# Shaping a nanobody against an actinomycete GAF domain-containing protein

The site on this GAF domain-containing protein from Actinomycetes mixes nonpolar helix surface with charged side chains and exposed backbone. A binder has to cover the greasy parts while compensating any polar group that it strips of water.

Target sequence: MRSRVVPDDGRRAVGRALALGVVGVGGRLDAEPADLAAAVAAVATRHDERTAARLERFAAVPDGAEAWTRDADGVFHRGVLTGGWRHDPDPLAWELDLTHVRPCRWDAAAPPPAVVEAFARGGLNFQRVRRA

Starting nanobody (VHH): QVQLVESGGGLVQAGGSLRLSCAASGFTLSKMYNAWYRQAPGKQRELVAAININGITFYADFVKGRFTISRGNAKNTVYLQMNSLSVEDTAVYYCATYDQRGTYGDFYYWGQGTQVTVSS

Folding the sequences together gives this model.
């Protein structure tokens, strides 16, 4: 076993997402889902309805939508969603709680103030930004 | 026509090193996400290392600093330098690339794989 304090797995999940060109949400499953509907149902059972609704909304985000993340060095990255939901079966994806993913093209970018404020509040590894 | 061809596999003693190469034709690797995966008999294919269009890298935990993914843009080739190899690294290693824009008619491309065998 590692020490009692585990390093922020969110930082490792972000590193994985940036390198593989994906964005994702949590919701570990014990078996490979056949499709999105099965995944949403399984997440509702294994976790709760709130987590399932979050997955459903994530999957419904249009292609071309903007996402943001901040890497372990504090550099902000702007992402553009380029495809639909898929389940990543890799064991490390499961360990990092990054199995529900969508393709995403990331570039380092200067964040607008709203993004800086969202990450200052904490909580999420990825922030969706809606255009005004 | 898009193609990925792996090379550099073979038999090596534990503690030894190998350098895998993945040469691409028909597209530009530096504009894509690139990765090495491996699959041992009876196991799931698993990520080894990845590098994105900006050079950001990611390694699976089992790599433990022993492997390095890199890209030779002049040669349109992705490399995996593997050091301190152990028997557990025995697998077929696959090069993969992901074209997020679908520029070449598809999003995902895989090589045919190259066998790495580590003897004790």
């Amino acid at each position: 076993m590692r020490s009692r304090v585990v390093p922020d797995d969110g930082r490792r999940a972000v590193g994985r997402a940036l390198a593989l060109g994906v964005v994702g949400v949590g919701g570990r499953l014990d078996a490979e889902p056949a499709d999105l509907a099965a995944a949403v149902a399984a997440v509702a059972t294994r976790h709760d309805e709130r987590t399932a609704a979050r997955l459903e909304r994530f999957a419904a985000v249009p292609d071309g939508a903007e996402a943001w993340t901040r890497d372990a060095d504090g550099v902000f990255h702007r992402g553009v969603l380029t495809g639909g939901w898929r389940h990543d079966p890799d064991p490390l994806a499961w360990e990092l709680d990054l199995t529900h993913v969508r393709p995403c093209r990331w570039d380092a970018a200067a964040p607008p103030p709203a993004v800086v404020e969202a990450f200052a509040r904490g909580g999420l590894n990825f922030q969706r930004v809606r255009r005004a | 026509q898009v193609q990925l061809v792996e090379s550099g596999g073979g038999l090596v003693q534990a503690g030894g090193s190998l350098r895998l190469s993945c040469a691409a034709s028909g597209f530009t690797l530096s504009k894509m996400y690139n990765a090495w995966y491996r699959q041992a008999p009876g196991k799931q294919r698993e990520l080894v290392a990845a590098i994105n269009i900006n050079g950001i890298t990611f390694y699976a935990d089992f790599v433990k600093g022993r492997f390095t993914i890199s890209r030779g843009n002049a040669k349109n080739t992705v490399y995996l330098q593997m050091n301190s190899l152990s028997v557990e690294d025995t697998a077929v290693y696959y090069c993969a690339t992901y074209d997020q824009r679908g520029t070449y008619g598809d999003f995902y491309y895989w090589g045919q794989g190259t066998q790495v065998t580590v003897s004790s």

Nothing was measured in a lab: the structures were predicted, and each effect was judged from the computed interface. Numbering runs sequentially along each chain and follows no antibody scheme. A script chose the mutations and applied them to the reference, meaning the best design so far.

## 1. Positions 56 and 58

The first variant changed I to P at position 56 and F to N at position 58, both in CDR2. I56 had rested on the target's L18, and F58 on its G15, R16, A19 and L92. The pair seemed to diminish predicted affinity sharply.

No reliable binding geometry emerged, and the start remained the reference. Lost nonpolar cover over the target helix or a proline-distorted backbone could have been responsible.

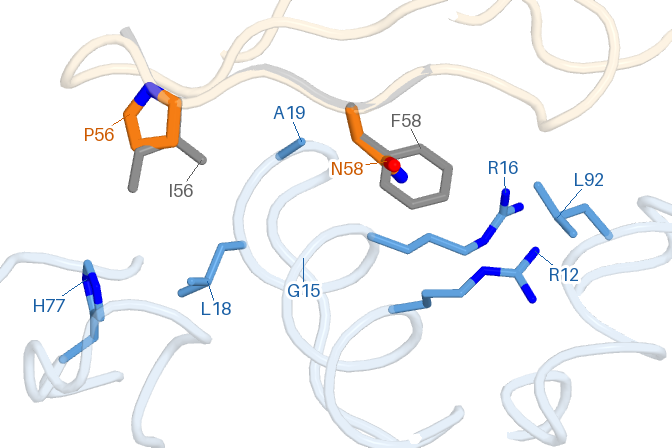
I56P and F58N near target R16, L18, A19 and L92, with old side chains gray, new ones orange and target residues blue. Dashes in these pictures mark polar contacts in a single prediction; the description keeps to bonds found in a majority of the models.

## 2. Position 100

In CDR3, Q to T at position 100 replaced a residue that hydrogen-bonded to the backbone of target G21 and C104 and lay against R105. By the model's reckoning, this variant was a much weaker binder than the reference.

It could not be placed with confidence and was dropped. Short, branched threonine probably could not reach the target backbone as an amide side chain could.

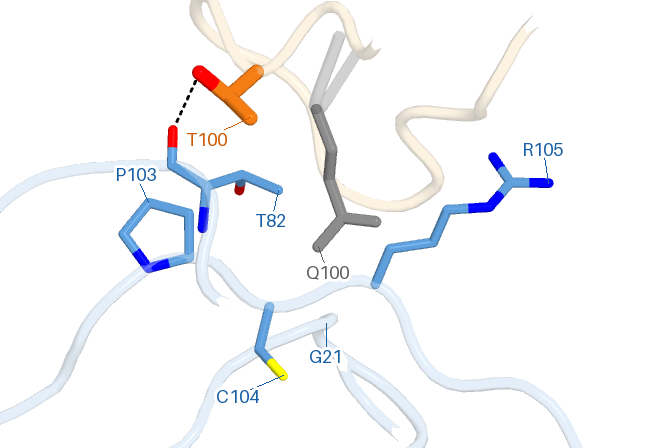
Q100T beside target G21, C104 and R105.

## 3. Positions 50, 59 and 98

This variant combined A to Y at position 50 and Y to F at position 59 in CDR2 with Y to R at position 98 in CDR3. A50 had sat against target A19 and L20, Y59 had grazed L92, and Y98 had leaned on P103. Applied to the reference, the set was predicted to strongly disfavor binding.

The complex was too uncertain to read, and the set was discarded. Tyrosine may have crowded the helix, or arginine may have brought charge onto a nonpolar patch.

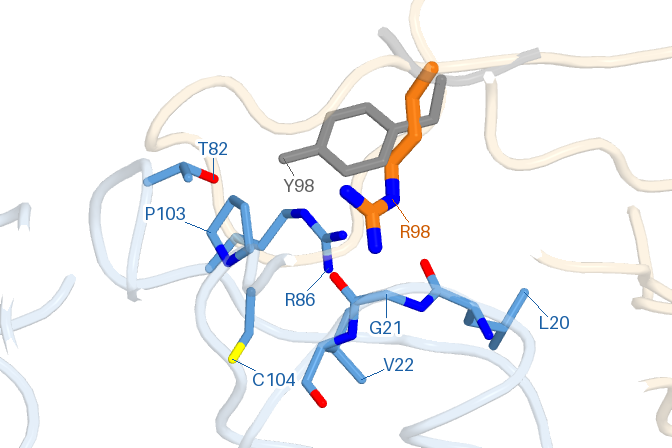
Y98R near target L20, V22, R86 and P103.

## 4. Positions 57 and 59

CDR2 received T to W at position 57 and Y to W at position 59, where the old residues had only brushed target A19 and L92, respectively. Following these mutations, the nanobody was expected to bind far less tightly.

It had no dependable placement, and the reference stood. Such faint original contacts did not explain the loss, although two bulky rings might have disturbed CDR2.

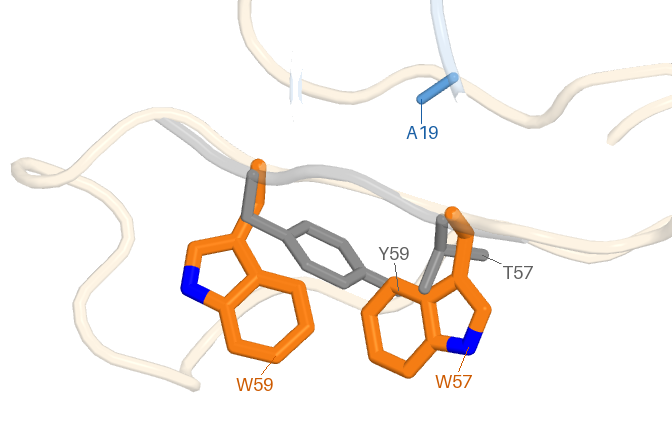
T57W and Y59W with target A19.

## 5. Positions 58 and 108

Next came F to D at position 58 and Y to D at position 108. F58 had covered the target helix and L92, while Y108 in CDR3 had hydrogen-bonded to target R86. The modelled complex was likely much looser than with the reference.

New contacts could not be assigned, and neither mutation was kept. Burying a carboxylate in place of a phenyl ring was plausibly costly, though losing the bond to R86 may also have mattered.

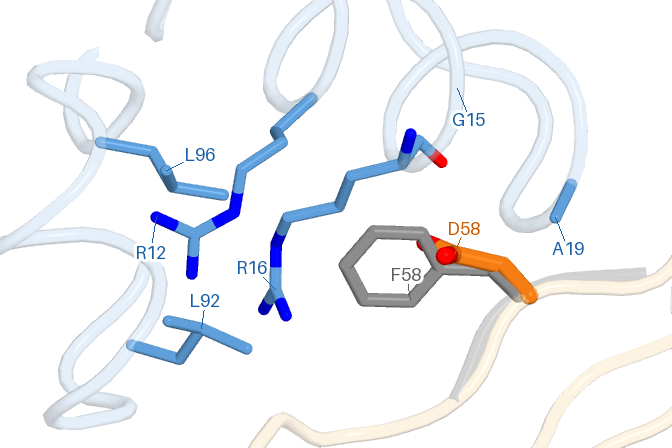
F58D among target R12, R16, A19 and L92.

## 6. Position 104

The mutation Y to G at position 104 removed a CDR3 ring that had no consistent contact with the target. Should the binder carry it, the prediction ran, its affinity would rise substantially.

G104 lightly touched target T82, and framework Q44 gained contact with target P91. These small additions hardly explained so large a gain; glycine may have let the loop settle more comfortably. This variant became the reference.

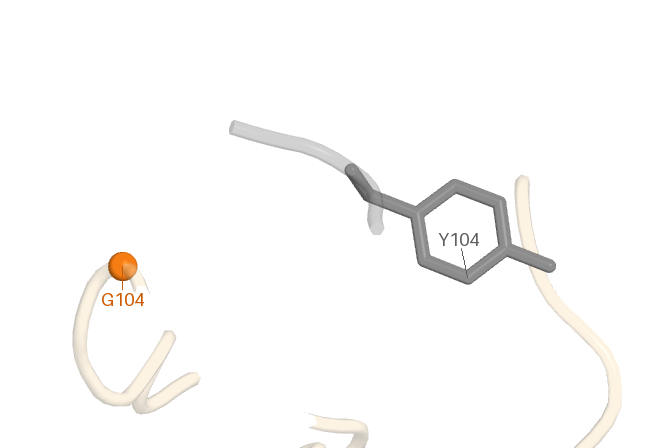
Y104G, with no target residue close enough to be drawn.

## 7. Positions 102 and 103

In the same loop, G to V at position 102 accompanied T to I at position 103. Both old residues had just skimmed target T82. The pair seemed to enhance predicted affinity.

V102 stayed marginal, but I103 settled against target D63 and T82. Binder G104 formed a backbone-to-backbone hydrogen bond with T82, while Q44 lost its contact with P91. The added packing and a stiffer loop may both have helped. Both mutations were carried forward.

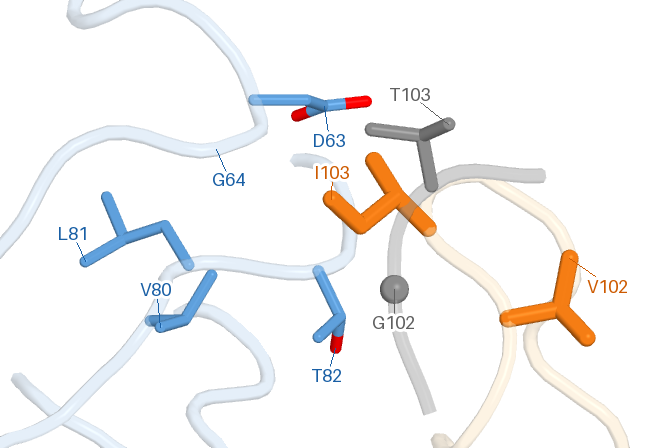
G102V and T103I near target D63, L81 and T82.

## 8. Positions 33, 98 and 100

This variant joined Y to P at position 33 in CDR1, Y to F at position 98 and Q to N at position 100. Y33 had contacted target A19, L20, G21 and R105 and hydrogen-bonded to the W106 backbone. Y98 had rested on P103, and Q100 had bonded to the G21 and C104 backbone. By the model's reckoning, the variant was a stronger binder than the reference.

P33 and F98 both met target L20. N100 kept the bond to C104, lay against R105 and used its own backbone to bond with T82. Elsewhere, binder E46, F58 and F107 gained contact with target P91, R12 and V22, respectively, while binder L47 left L20 and I53 left R105. The interface apparently resettled as a whole, so no single mutation could be credited. All three entered the reference.

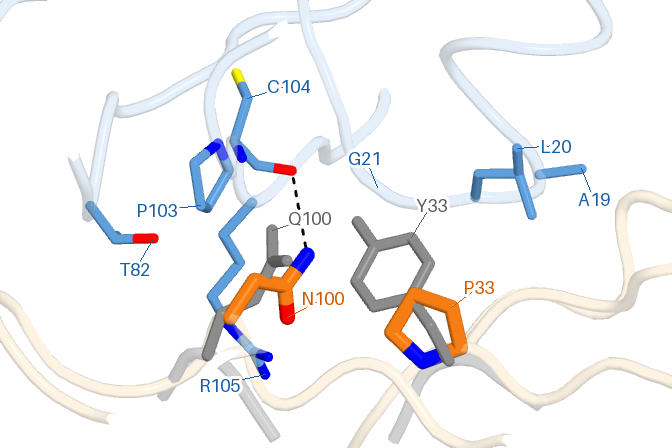
Y33P and Q100N with target L20, T82, C104 and R105.

## 9. Position 58

Here F to D at position 58 was made alone, replacing a ring that now lay against target R12, G15, R16 and L92. Applied to the reference, it heavily disfavored binding in the prediction.

No trustworthy complex resulted, and F58 stayed. Despite the two arginines, this patch seemed to need a nonpolar partner, probably for their hydrocarbon stems and for L92.

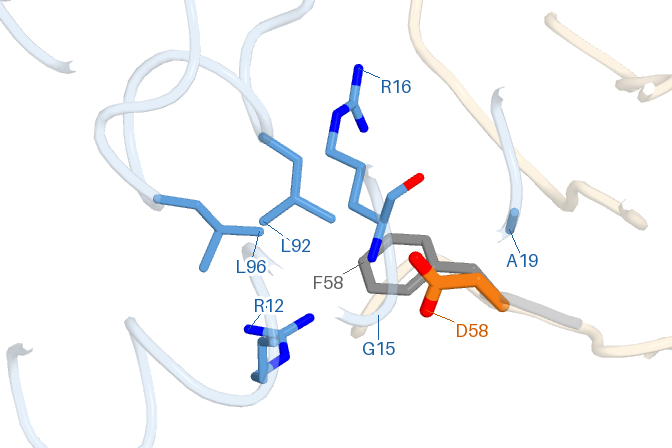
F58D beside target R12, G15, R16 and L92.

## 10. Positions 50 and 58

Two side chains grew, through A to L at position 50 and F to W at position 58. A50 had touched target A19 and L20, and F58 the patch around G15. Following these mutations, the nanobody was expected to bind much less tightly.

Its placement was uncertain, and both were dropped. Since both positions remained hydrophobic, crowding against the helix at one or both was a reasonable explanation.

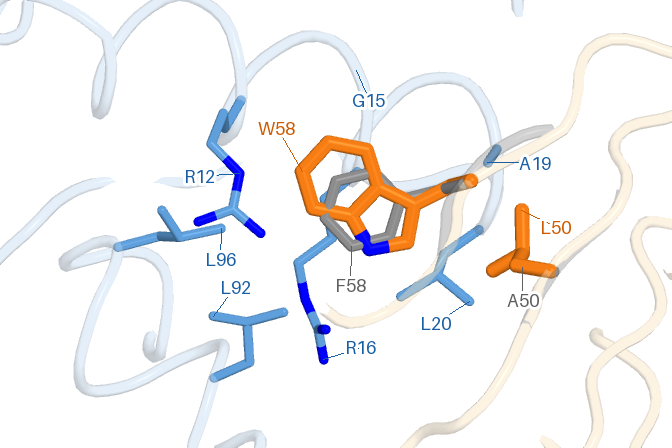
A50L and F58W near target G15, A19, L20 and L92.

## 11. Position 33

The mutation P to R at position 33 replaced the proline resting on target L20. The computed complex was likely far looser than with the reference.

It offered no reliable contacts, and proline was retained. Tyrosine had been accommodated here earlier, so charge was a likelier problem than size: arginine would have sat by nonpolar L20 and near the target's positive R105.

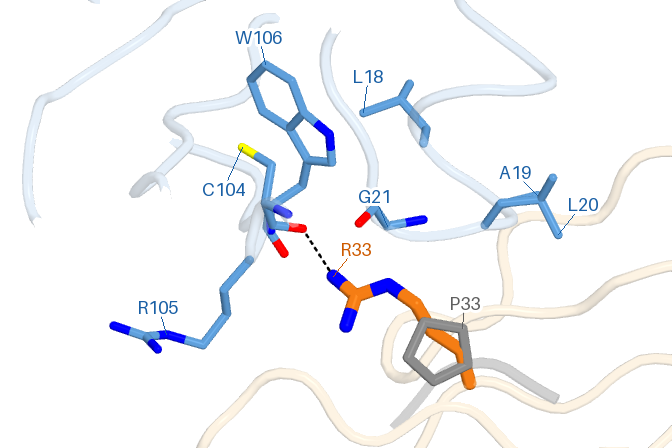
P33R with target L20, R105 and W106.

## 12. Position 100

With N to W at position 100, a large ring replaced the residue that hydrogen-bonded to target T82 and C104. Should the binder carry this mutation, its affinity was predicted to fall.

W100 lay against target G21, P103, C104 and R105 but made neither hydrogen bond. Binder I103 and G104 lost their hold on T82, and E46 left P91, although L47 regained L20. The ring probably displaced CDR3, costing more than its packing returned. N100 was kept.

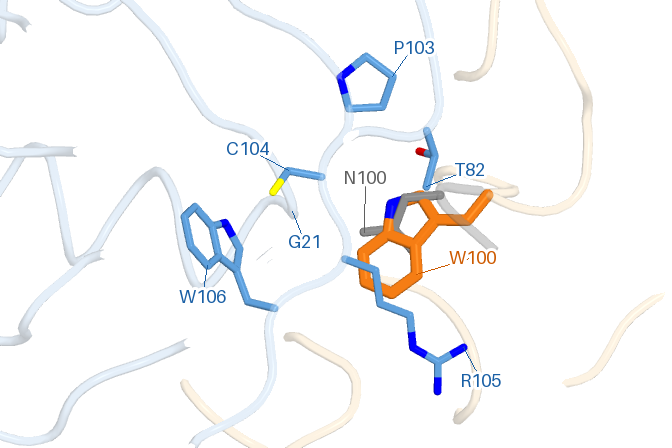
N100W among target G21, T82, P103, C104 and R105.

## 13. Positions 58 and 107

This variant paired F to D at position 58 with F to K at position 107. F58 had covered target R12, G15, R16 and L92, and F107 in CDR3 had contacted V22, R86 and P103. The pair seemed to diminish predicted affinity greatly.

No clear binding mode emerged, and the reference held. Aspartate alone had already caused a large loss, so little could be learned about lysine.

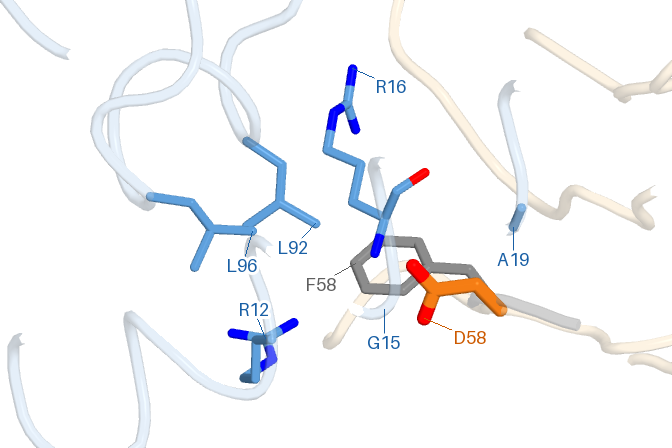
F58D near target R12, R16, L92 and L96.

## 14. Positions 100, 104 and 107

CDR3 took N to W at position 100, G to S at position 104 and F to E at position 107. N100 had bonded to target T82 and C104, G104 had bonded to T82, and F107 had lain on V22, R86 and P103. By the model's reckoning, this variant was a far weaker binder than the reference.

It lacked a credible placement and was discarded. The loss exceeded that from tryptophan alone, suggesting that serine restricted the loop, that glutamate suited V22 and P103 poorly, or both.

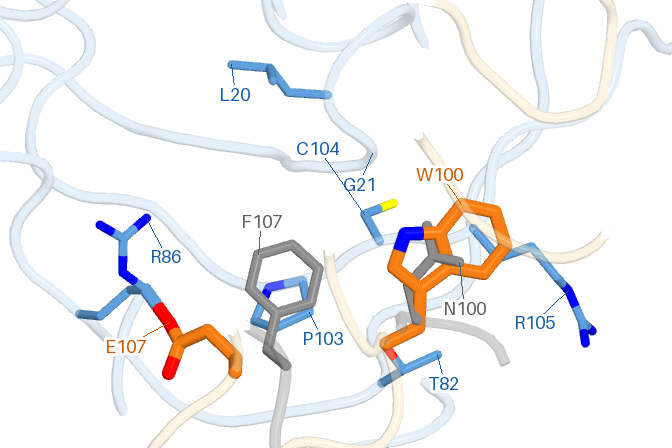
N100W and F107E beside target T82, R86, P103 and C104.

## 15. Positions 52, 53 and 58

CDR2 took N to W at position 52, I to E at position 53 and F to L at position 58. N52 had hydrogen-bonded to the target's L18 backbone, I53 had grazed R105 and W106, and F58 had covered the patch around G15. Applied to the reference, the set was predicted to disfavor binding severely.

The new contacts were unresolved, and the set was dropped. A lost hydrogen bond, added bulk, new charge or the missing phenyl ring could each have contributed.

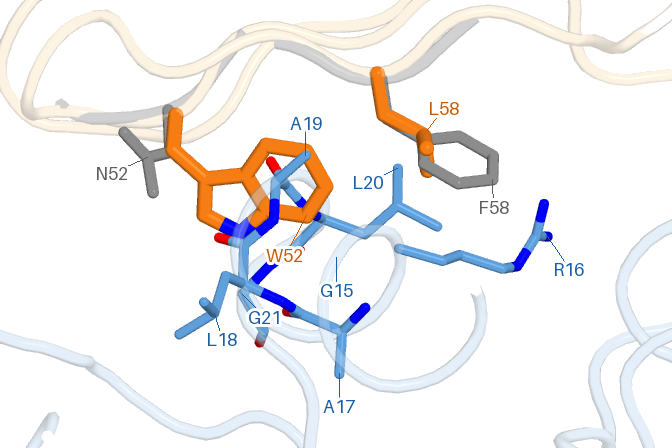
N52W and F58L along target G15, R16, L18 and A19.

## The resulting design

Variant 8 was the best overall, with a confidently modelled interface and far better predicted binding than the start. It carried Y33P, Y98F, Q100N, G102V, T103I and Y104G.

Final sequence: QVQLVESGGGLVQAGGSLRLSCAASGFTLSKMPNAWYRQAPGKQRELVAAININGITFYADFVKGRFTISRGNAKNTVYLQMNSLSVEDTAVYYCATFDNRVIGGDFYYWGQGTQVTVSS

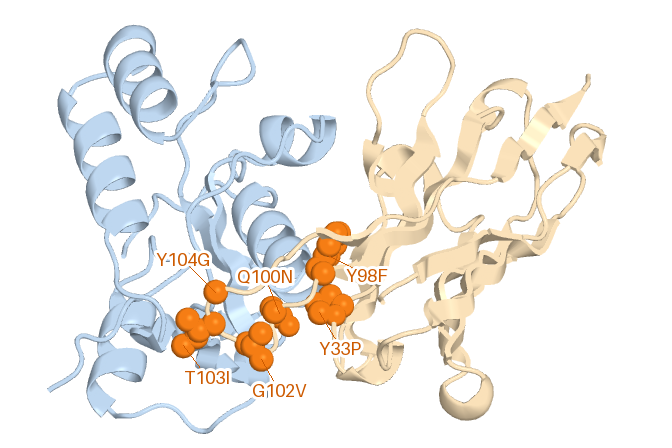
The final complex, with the target pale blue, the binder pale orange and side chains that differ from the start as orange spheres.

## What the predictions favored

Along the target helix, the predictions favored close nonpolar packing: binder F58 by G15 and L92, I56 on L18, a small A50 on A19 and L20, and P33 and F98 on L20. Binder N52 added a hydrogen bond to the L18 backbone, and D61 a salt bridge to R12.

In CDR3, they favored an amide at position 100 for the target's C104 backbone, isoleucine at 103 and glycine at 104 beside T82, and phenylalanine at 107 over V22 and P103.

The clearest things to avoid were aspartate at binder position 58, arginine at 33, threonine or tryptophan at 100, and tyrosine at 104. Extra bulk in CDR2 also fared poorly, though it was tested only in combinations.